Designing a minibinder for a bacterial winged helix-turn-helix transcriptional regulator

Target sequence: MALRVVFPTKSSGAADRCAREILETVPLVMRVVRAEMRRQGALVVSVPQFRALAFVERHPGVSLAGVAEHLGVTAPTASTIVDRLVRRGLVGRVPDPEERRRVVLSLTPAGGRLFARLRARARRQVATRLEGASAADLRKVTAALAVLDRLFREEARVIG

Starting binder: SEDDLERTLDNGMRVVISIAERAAERLRRERDDDGDGDDDDDVRTAAILLTVILLALFILWFFN

Computed backbone of the complex, before any changes:
């Protein structure tokens, strides 16, 4: 059975108000973040290059068409993005093991090592910000995440 | 070229942290101006959660 997010029509007044505020506030905050990143020239590498690298890491053997669909771009645009990653030595084009004439994408060993470093940098930054939290608060967050992991792990396997 | 990807990630996270810190500082000043002597632990916890939530949203956007 597929899990779906269902918003009950008769939730408590406090919960409904909180939900509305979340959905109105988060887009506003993300707009501010994106605008500030533009103003500071913070994105030295384009976001699509980063997203393509991450997608190939998650889906070894994905086609160029799969990358284009994920990024929401045309096939020629995806080809340009992937070519940049190939020229950087981060992504390789390899023959499909089951269909030798078909070419698919995967990370090179250098791409894999780079992606692992990127993930570790992000994790360390989050961990640094959590250092001010009490042990009790960290246990609550970890427990809540464990519940979410149990609820969605089997669903993620079926979908993916 | 590898430095560019790492620099972009670091730059983005730095921007997010700066925005979160400015927001937290504004909230602290507003409470001080009202003469509300509430527990500093509440303000500190809110600032930590704000920063972590914004970082998580940025990281998920970047890596997906």
């Amino acid at each position: 059975m597929a899990l779906r997010v269902v918003f009950p029509t008769k939730s408590s007044g406090a919960a409904d108000r909180c939900a509305r505020e979340i959905l109105e506030t988060v887009p506003l905050v993300m707009r501010v973040v994106r605008a500030e990143m533009r103003r500071q020239g913070a994105l030295v590498v384009s976001v699509p290059q980063f997203r393509a690298l991450a997608f190939v890491e998650r889906h070894p053997g994905v086609s160029l068409a799969g990358v284009a669909e994920h990024l929401g771009v045309t096939a020629p645009t995806a080809s340009t993005i992937v070519d940049r990653l190939v020229r950087r030595g981060l992504v390789g084009r390899v023959p499909d093991p089951e269909e030798r004439r078909r070419v698919v994408l995967s990370l090179t060993p250098a791409g894999g090592r780079l992606f692992a470093r990127l993930r570790a940098r992000a994790r360390r930054q989050v961990a640094t910000r959590l250092e001010g939290a009490s042990a009790a608060d960290l246990r609550k967050v970890t427990a809540a995440l464990a519940v979410l992991d149990r609820l969605f792990r089997e669903e993620a396997r079926v979908i993916g | 070229s590898e430095d560019d990807l790492e620099r972009t990630l670091d730059n983005g996270m730095r921007v997010v942290i700066s925005i979160a810190e400015r927001a937290a500082e504004r909230l602290r000043r507003e409470r001080d101006d009202d003469g509300d002597g509430d527990d500093d632990d509440d303000v500190r916890t809110a600032a930590i959660l704000l920063t972590v939530i914004l970082l998580a949203l940025f990281i998920l956007w970047f890596f997906n």

All structures and changes in binding described here come from computation, not from experiment.

1. Problem: In the binder's first helix, Val15 touches the target's Glu36 and Met37, and Glu21 forms a salt bridge with its Arg129. What happens with glutamate in place of Val15 and tryptophan in place of Glu21? Solution: Predicted binding is much weaker, and the variant cannot be placed reliably. Repulsion from Glu36 or loss of the bridge could contribute. The starting binder remains the working design.

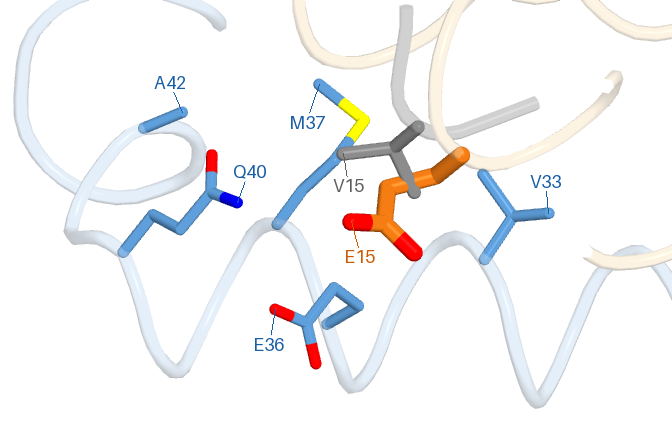
Glutamate in place of Val15 near the target's Glu36 and Met37, with the old side chain gray, the new one orange and target residues blue. These views use one predicted model apiece and draw its polar contacts as dashes; only those that persist from model to model count as bonds in the text.

2. Problem: Asn11, in the first helix, touches the target's Ala42 and hydrogen-bonds to its backbone. How does methionine in place of Asn11 fare? Solution: Predicted binding is stronger, and this becomes the working design. Methionine reaches the target's Met37 and Gln40, and that packing may offset the lost hydrogen bond.

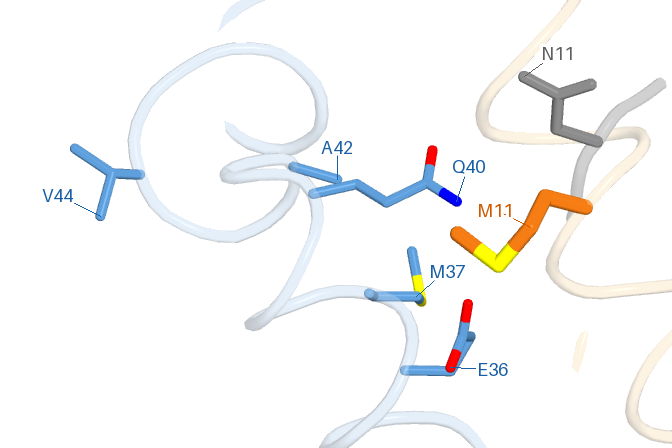
Methionine in place of Asn11, with the target's Met37, Gln40 and Ala42.

3. Problem: At the end of the second helix, Phe62 touches the target's Met37, Val47 and Phe50, while Phe63 meets its Phe50, Phe115, Leu118, Arg119 and Arg58. What about methionine in place of Phe62 and leucine in place of Phe63? Solution: The pair weakens predicted binding and is dropped. Met62 loses Met37, and Leu63 keeps only Phe50 and Phe115. The rings probably fill this largely nonpolar surface better.

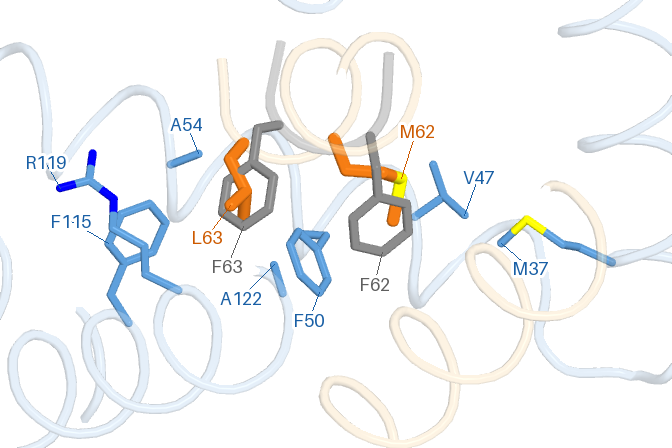
Methionine in place of Phe62 and leucine in place of Phe63, with the target's Val47, Phe50 and Phe115.

4. Problem: Glu2, in the opening loop, has no lasting target contact in the working design, and Leu5, in the first helix, touches the target's Ser46 and Phe50. What do leucine in place of Glu2 and phenylalanine in place of Leu5 do? Solution: Together they give stronger predicted binding, and both are kept. Leu2 rests against the target's Arg121. Phe5 fills a pocket lined by Val45, Gln49, Phe50, Leu53, Leu85, Arg88, Leu90, Leu114 and Leu118. Burying a ring there plausibly helps, though neither replacement is tested alone.

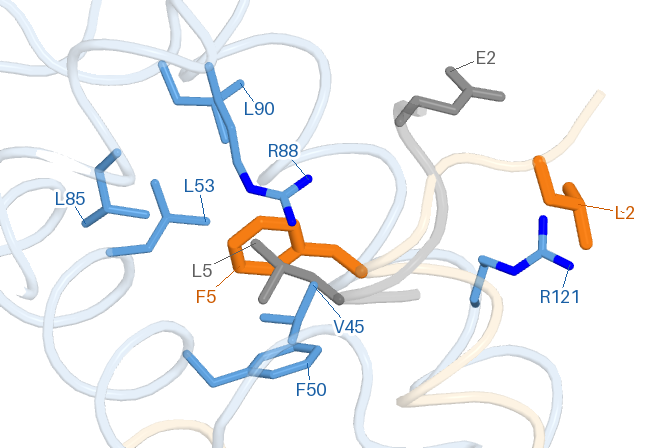
Leucine in place of Glu2 and phenylalanine in place of Leu5, with the target's Phe50, Leu53, Leu85 and Arg121.

5. Problem: Ile17, in the first helix, lies against the target's Gln125 and Arg129. What follows from lysine in place of Ile17? Solution: Predicted binding becomes much weaker, so isoleucine stays. Lysine hydrogen-bonds to Gln125 but brings a positive charge close to Arg129, and the repulsion likely outweighs the new bond.

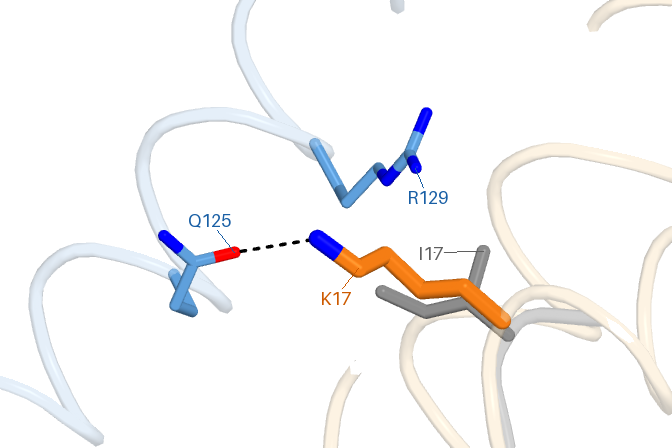
Lysine in place of Ile17, with the target's Gln125 and Arg129.

6. Problem: Leu9, in the first helix, contacts the target's Phe50 and Leu118. What is the effect of phenylalanine in place of Leu9? Solution: Predicted binding is about the same, and leucine is retained. The ring adds the target's Ala122, but the binder's Phe5 and Glu6 lose touch with Leu118, so gains and losses may cancel.

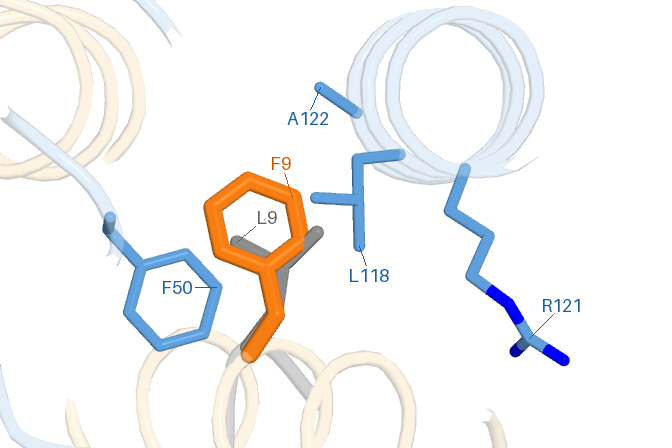
Phenylalanine in place of Leu9, with the target's Phe50, Leu118 and Ala122.

7. Problem: Phe5 occupies its pocket, and the binder's Arg44, in the second helix, hydrogen-bonds to the backbone of the target's Gly132. What happens with arginine in place of Phe5 and alanine in place of Arg44? Solution: Much weaker binding is predicted, with no trustworthy arrangement of the complex, and neither is kept. A positive charge probably suits the oily pocket beside the target's Arg88 poorly, though losing the hydrogen bond may also matter.

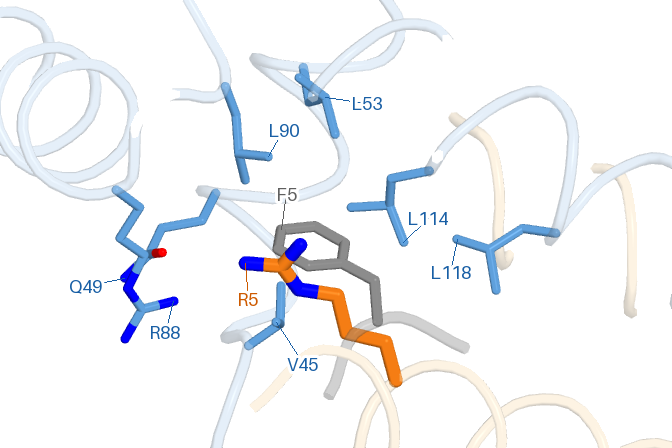
Arginine in place of Phe5, with the target's Leu53, Arg88 and Leu90.

8. Problem: Leu2, in the opening loop, touches the target's Arg121. How does tyrosine in place of Leu2 compare? Solution: Predicted binding is weaker, so leucine stays. Tyrosine lies instead against the target's Arg88, Leu90 and Leu114, hydrogen-bonding to the Arg88 backbone. The binder's Asp3, Asp4 and Phe5 each lose a contact, suggesting that the ring unsettles its neighbors.

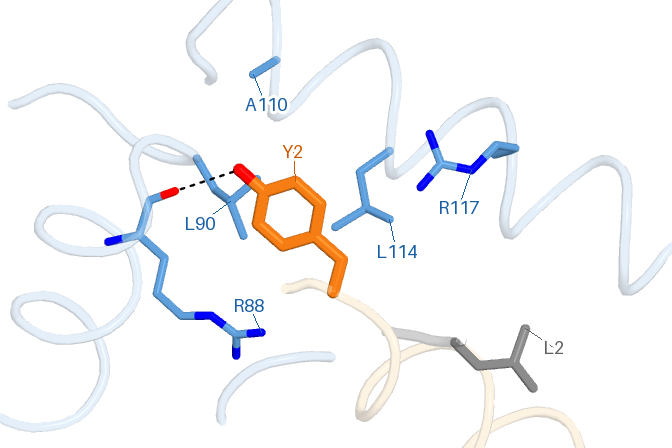
Tyrosine in place of Leu2 near the target's Arg88, Leu90 and Leu114, with the old binder overlaid on the new pose.

9. Problem: Met11, in the first helix, now touches the target's Gln40 and Ala42. What does asparagine in place of Met11 do? Solution: Predicted binding strengthens, and this variant becomes the working design. The hydrogen bond to the Ala42 backbone returns. Since the opposite replacement also helped in variant 2, the preference may depend on the intervening changes at binder positions 2 and 5. The contacts alone do not explain it.

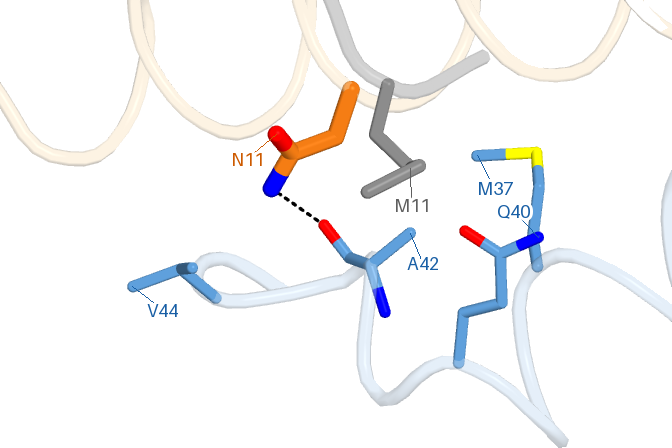
Asparagine in place of Met11, with the target's Gln40 and Ala42.

10. Problem: Leu9 still sits against the target's Phe50 and Leu118. What about lysine in place of Leu9? Solution: Predicted binding is far weaker, no dependable pose emerges, and lysine is discarded. This nonpolar patch accepts leucine or phenylalanine, so the likely cost is burying a charge.

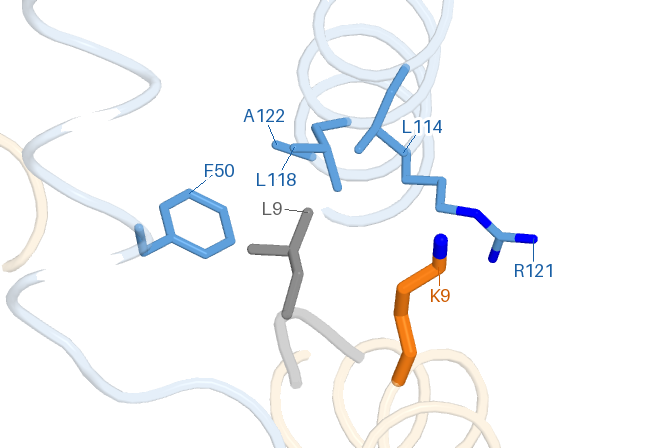
Lysine in place of Leu9, overlaid on the working design's pose, with the target's Phe50 and Leu118.

11. Problem: Phe5 sits in its pocket, and Val52, in the second helix, touches the target's Leu130. What comes of leucine in place of Phe5 and methionine in place of Val52? Solution: The pair makes predicted binding much weaker, leaves the binder's position uncertain and is dropped. Leucine may underfill the pocket or methionine may crowd Leu130, but their effects cannot be separated.

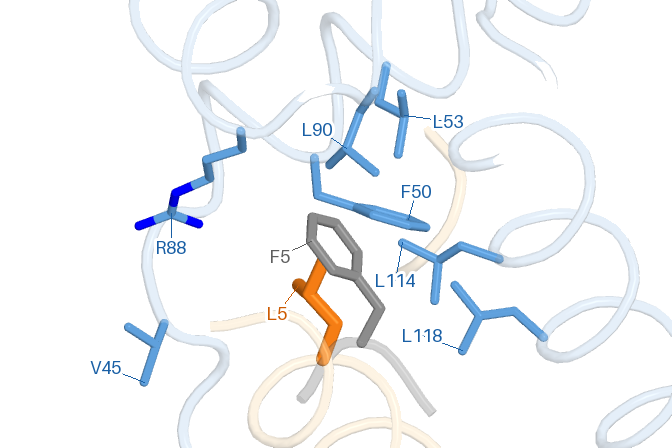
Leucine in place of Phe5, with the target's Phe50, Leu53 and Leu90.

12. Problem: Glu6, in the first helix, forms salt bridges with the target's Arg117 and Arg121 and touches its Leu114 and Leu118. How does glutamine in place of Glu6 fare? Solution: Weaker binding is predicted, so glutamate stays. Glutamine retains only a contact with Arg121. As it is similar in size but neutral, the negative charge appears to be what counts.

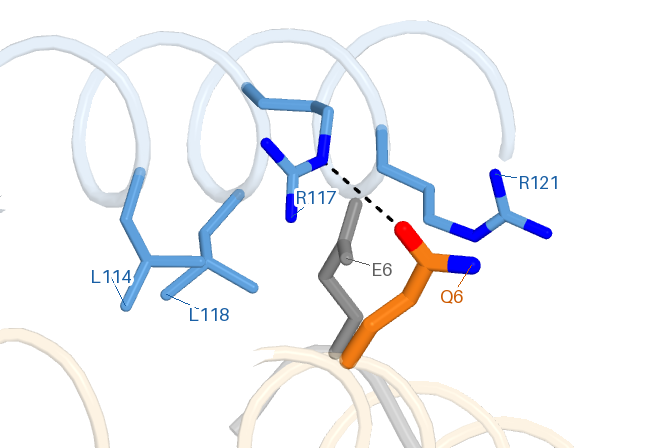
Glutamine in place of Glu6, with the target's Arg117 and Arg121.

13. Problem: The binder's Phe5 fills the pocket, and its Arg44 bonds to the backbone of the target's Gly132. What happens with leucine in place of Phe5 and tryptophan in place of Arg44? Solution: Predicted binding is much weaker, and neither is adopted. Leucine no longer reaches the target's Gln49, Leu53, Leu85 or Leu90, while tryptophan only grazes Gly132. The binder's Asp4 also loses its salt bridge to the target's Arg88. An emptier pocket would fit variant 11 too, but both carry a second replacement.

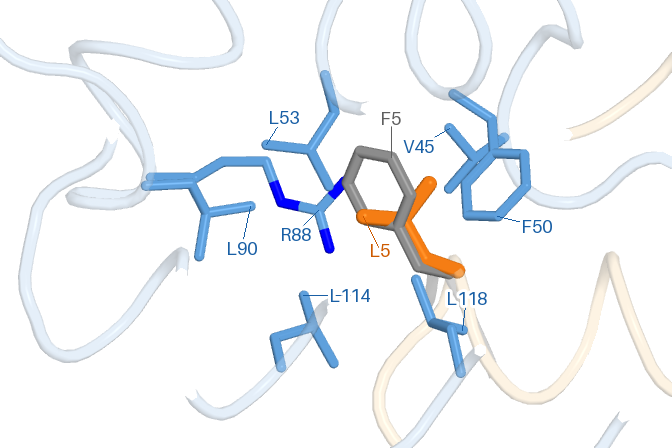
Leucine in place of Phe5, with the target's Val45, Phe50, Leu53 and Leu90.

14. Problem: In the first helix, Asp10 forms a salt bridge with the target's Arg121, and Ile19 touches its Val32 and Val33. What do asparagine in place of Asp10 and tyrosine in place of Ile19 do? Solution: They weaken predicted binding and are set aside. Asparagine scarcely meets Arg121, and tyrosine trades Val33 for the target's Glu36. Either the lost charge pair or the altered packing could be responsible.

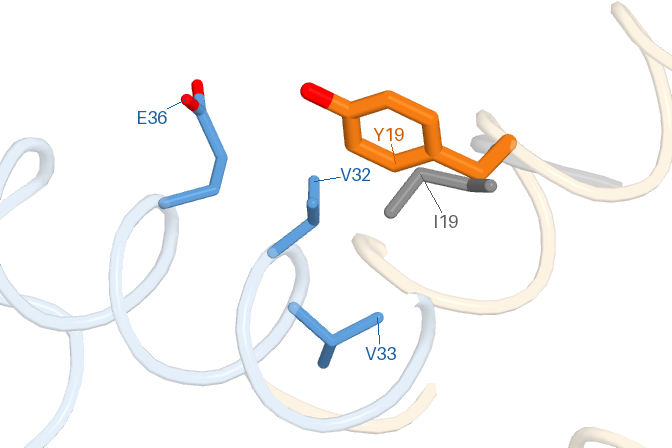
Tyrosine in place of Ile19, with the target's Val32, Val33 and Glu36.

15. Problem: Phe63, ending the second helix, contacts the target's Phe50, Phe115, Leu118 and Arg119, and its backbone hydrogen-bonds to the target's Arg58. What does leucine in place of Phe63 do alone? Solution: Predicted binding is weaker, so phenylalanine stays. Leucine preserves the hydrogen bond but otherwise touches only Phe50. It seems too small to span the site, which may also account for some of the loss in variant 3.

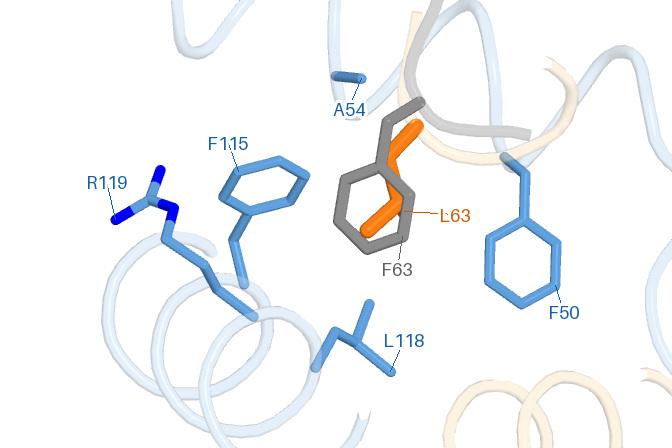
Leucine in place of Phe63, with the target's Phe50, Phe115, Leu118 and Arg119.

16. Problem: Glu21, in the first helix, pairs with the target's Arg129. What is the effect of aspartate in place of Glu21? Solution: Predicted binding is essentially unchanged, and glutamate is retained. The shorter side chain makes no lasting target contact, which suggests that this salt bridge contributes little.

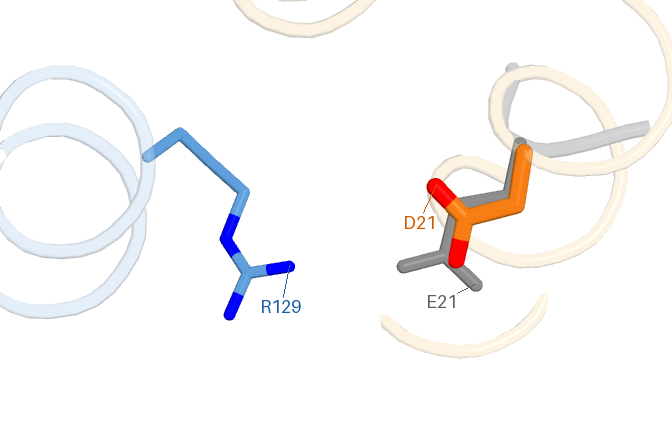
Aspartate in place of Glu21, with the target's Arg129.

17. Problem: Glu6 bridges the target's Arg117 and Arg121, and Leu57, in the second helix, touches its Met30. What about tryptophan in place of Glu6 and valine in place of Leu57? Solution: Far weaker binding is predicted, without a credible pose, and both are dropped. Removing the charge probably hurts, as in variant 12, though tryptophan's bulk or the shorter valine may add to the loss.

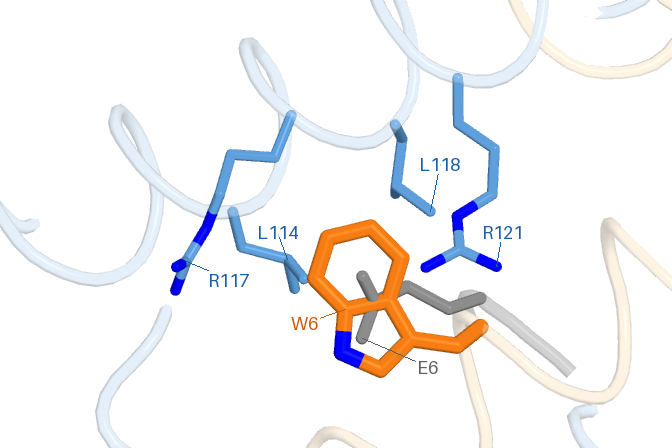
Tryptophan in place of Glu6, with the target's Arg117 and Arg121.

18. Problem: Leu2 touches the target's Arg121, and Phe63 lies among its Phe50, Phe115, Leu118 and Arg119. What follows from isoleucine in place of Leu2 and arginine in place of Phe63? Solution: Predicted binding is much weaker, the complex cannot be modelled with confidence, and neither is kept. A positive charge in a nonpolar site beside Arg119 is the likelier cause, although isoleucine is not tested separately.

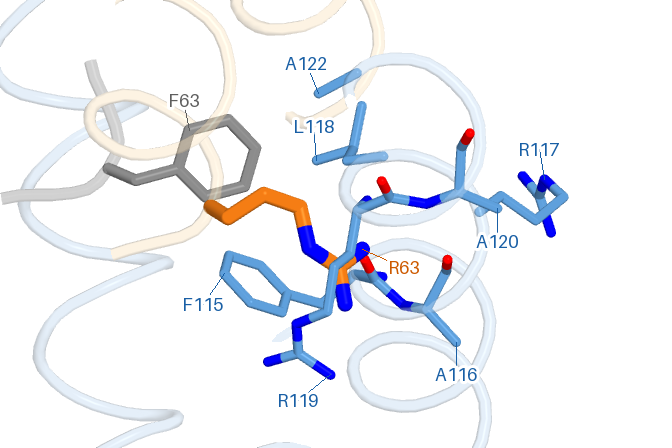
Arginine in place of Phe63, overlaid on the working design's pose, with the target's Phe115, Leu118 and Arg119.

The best design overall is variant 9, which differs from the start only by leucine in place of Glu2 and phenylalanine in place of Leu5. Its predicted binding is much stronger than the starting binder's, and its interface is modelled with confidence.

Final binder: SLDDFERTLDNGMRVVISIAERAAERLRRERDDDGDGDDDDDVRTAAILLTVILLALFILWFFN

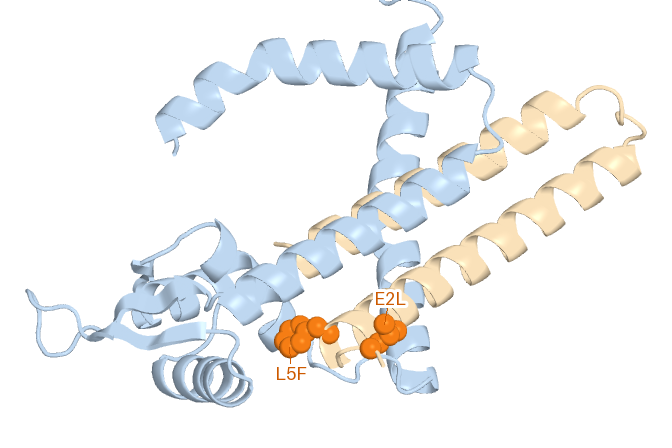
The whole final complex, with the target pale blue, the binder pale orange and the side chains that differ from the start as orange spheres.

For this target, the predictions favor nonpolar side chains gathered around its Phe50: phenylalanine at binder position 5, reaching Leu53, Leu85 and Leu90; leucine or phenylalanine at 9, against Leu118; and phenylalanine at 63, reaching Phe115. Phenylalanine also seems to suit 62, though it is never replaced alone. They favor glutamate at binder position 6, facing the target's Arg117 and Arg121, and less certainly aspartate at 10. Leucine is preferred to tyrosine at 2, isoleucine to lysine at 17, and asparagine to methionine at 11 once Leu2 and Phe5 are present, while 21 accepts either acidic residue.

The predictions argue against positive charges in the nonpolar sites or beside the target's arginines, against neutralizing the binder's Glu6, and against shrinking its aromatic anchors. A new contact alone is no sign of improvement, since Lys17 and Tyr2 each gain a hydrogen bond and still weaken predicted binding.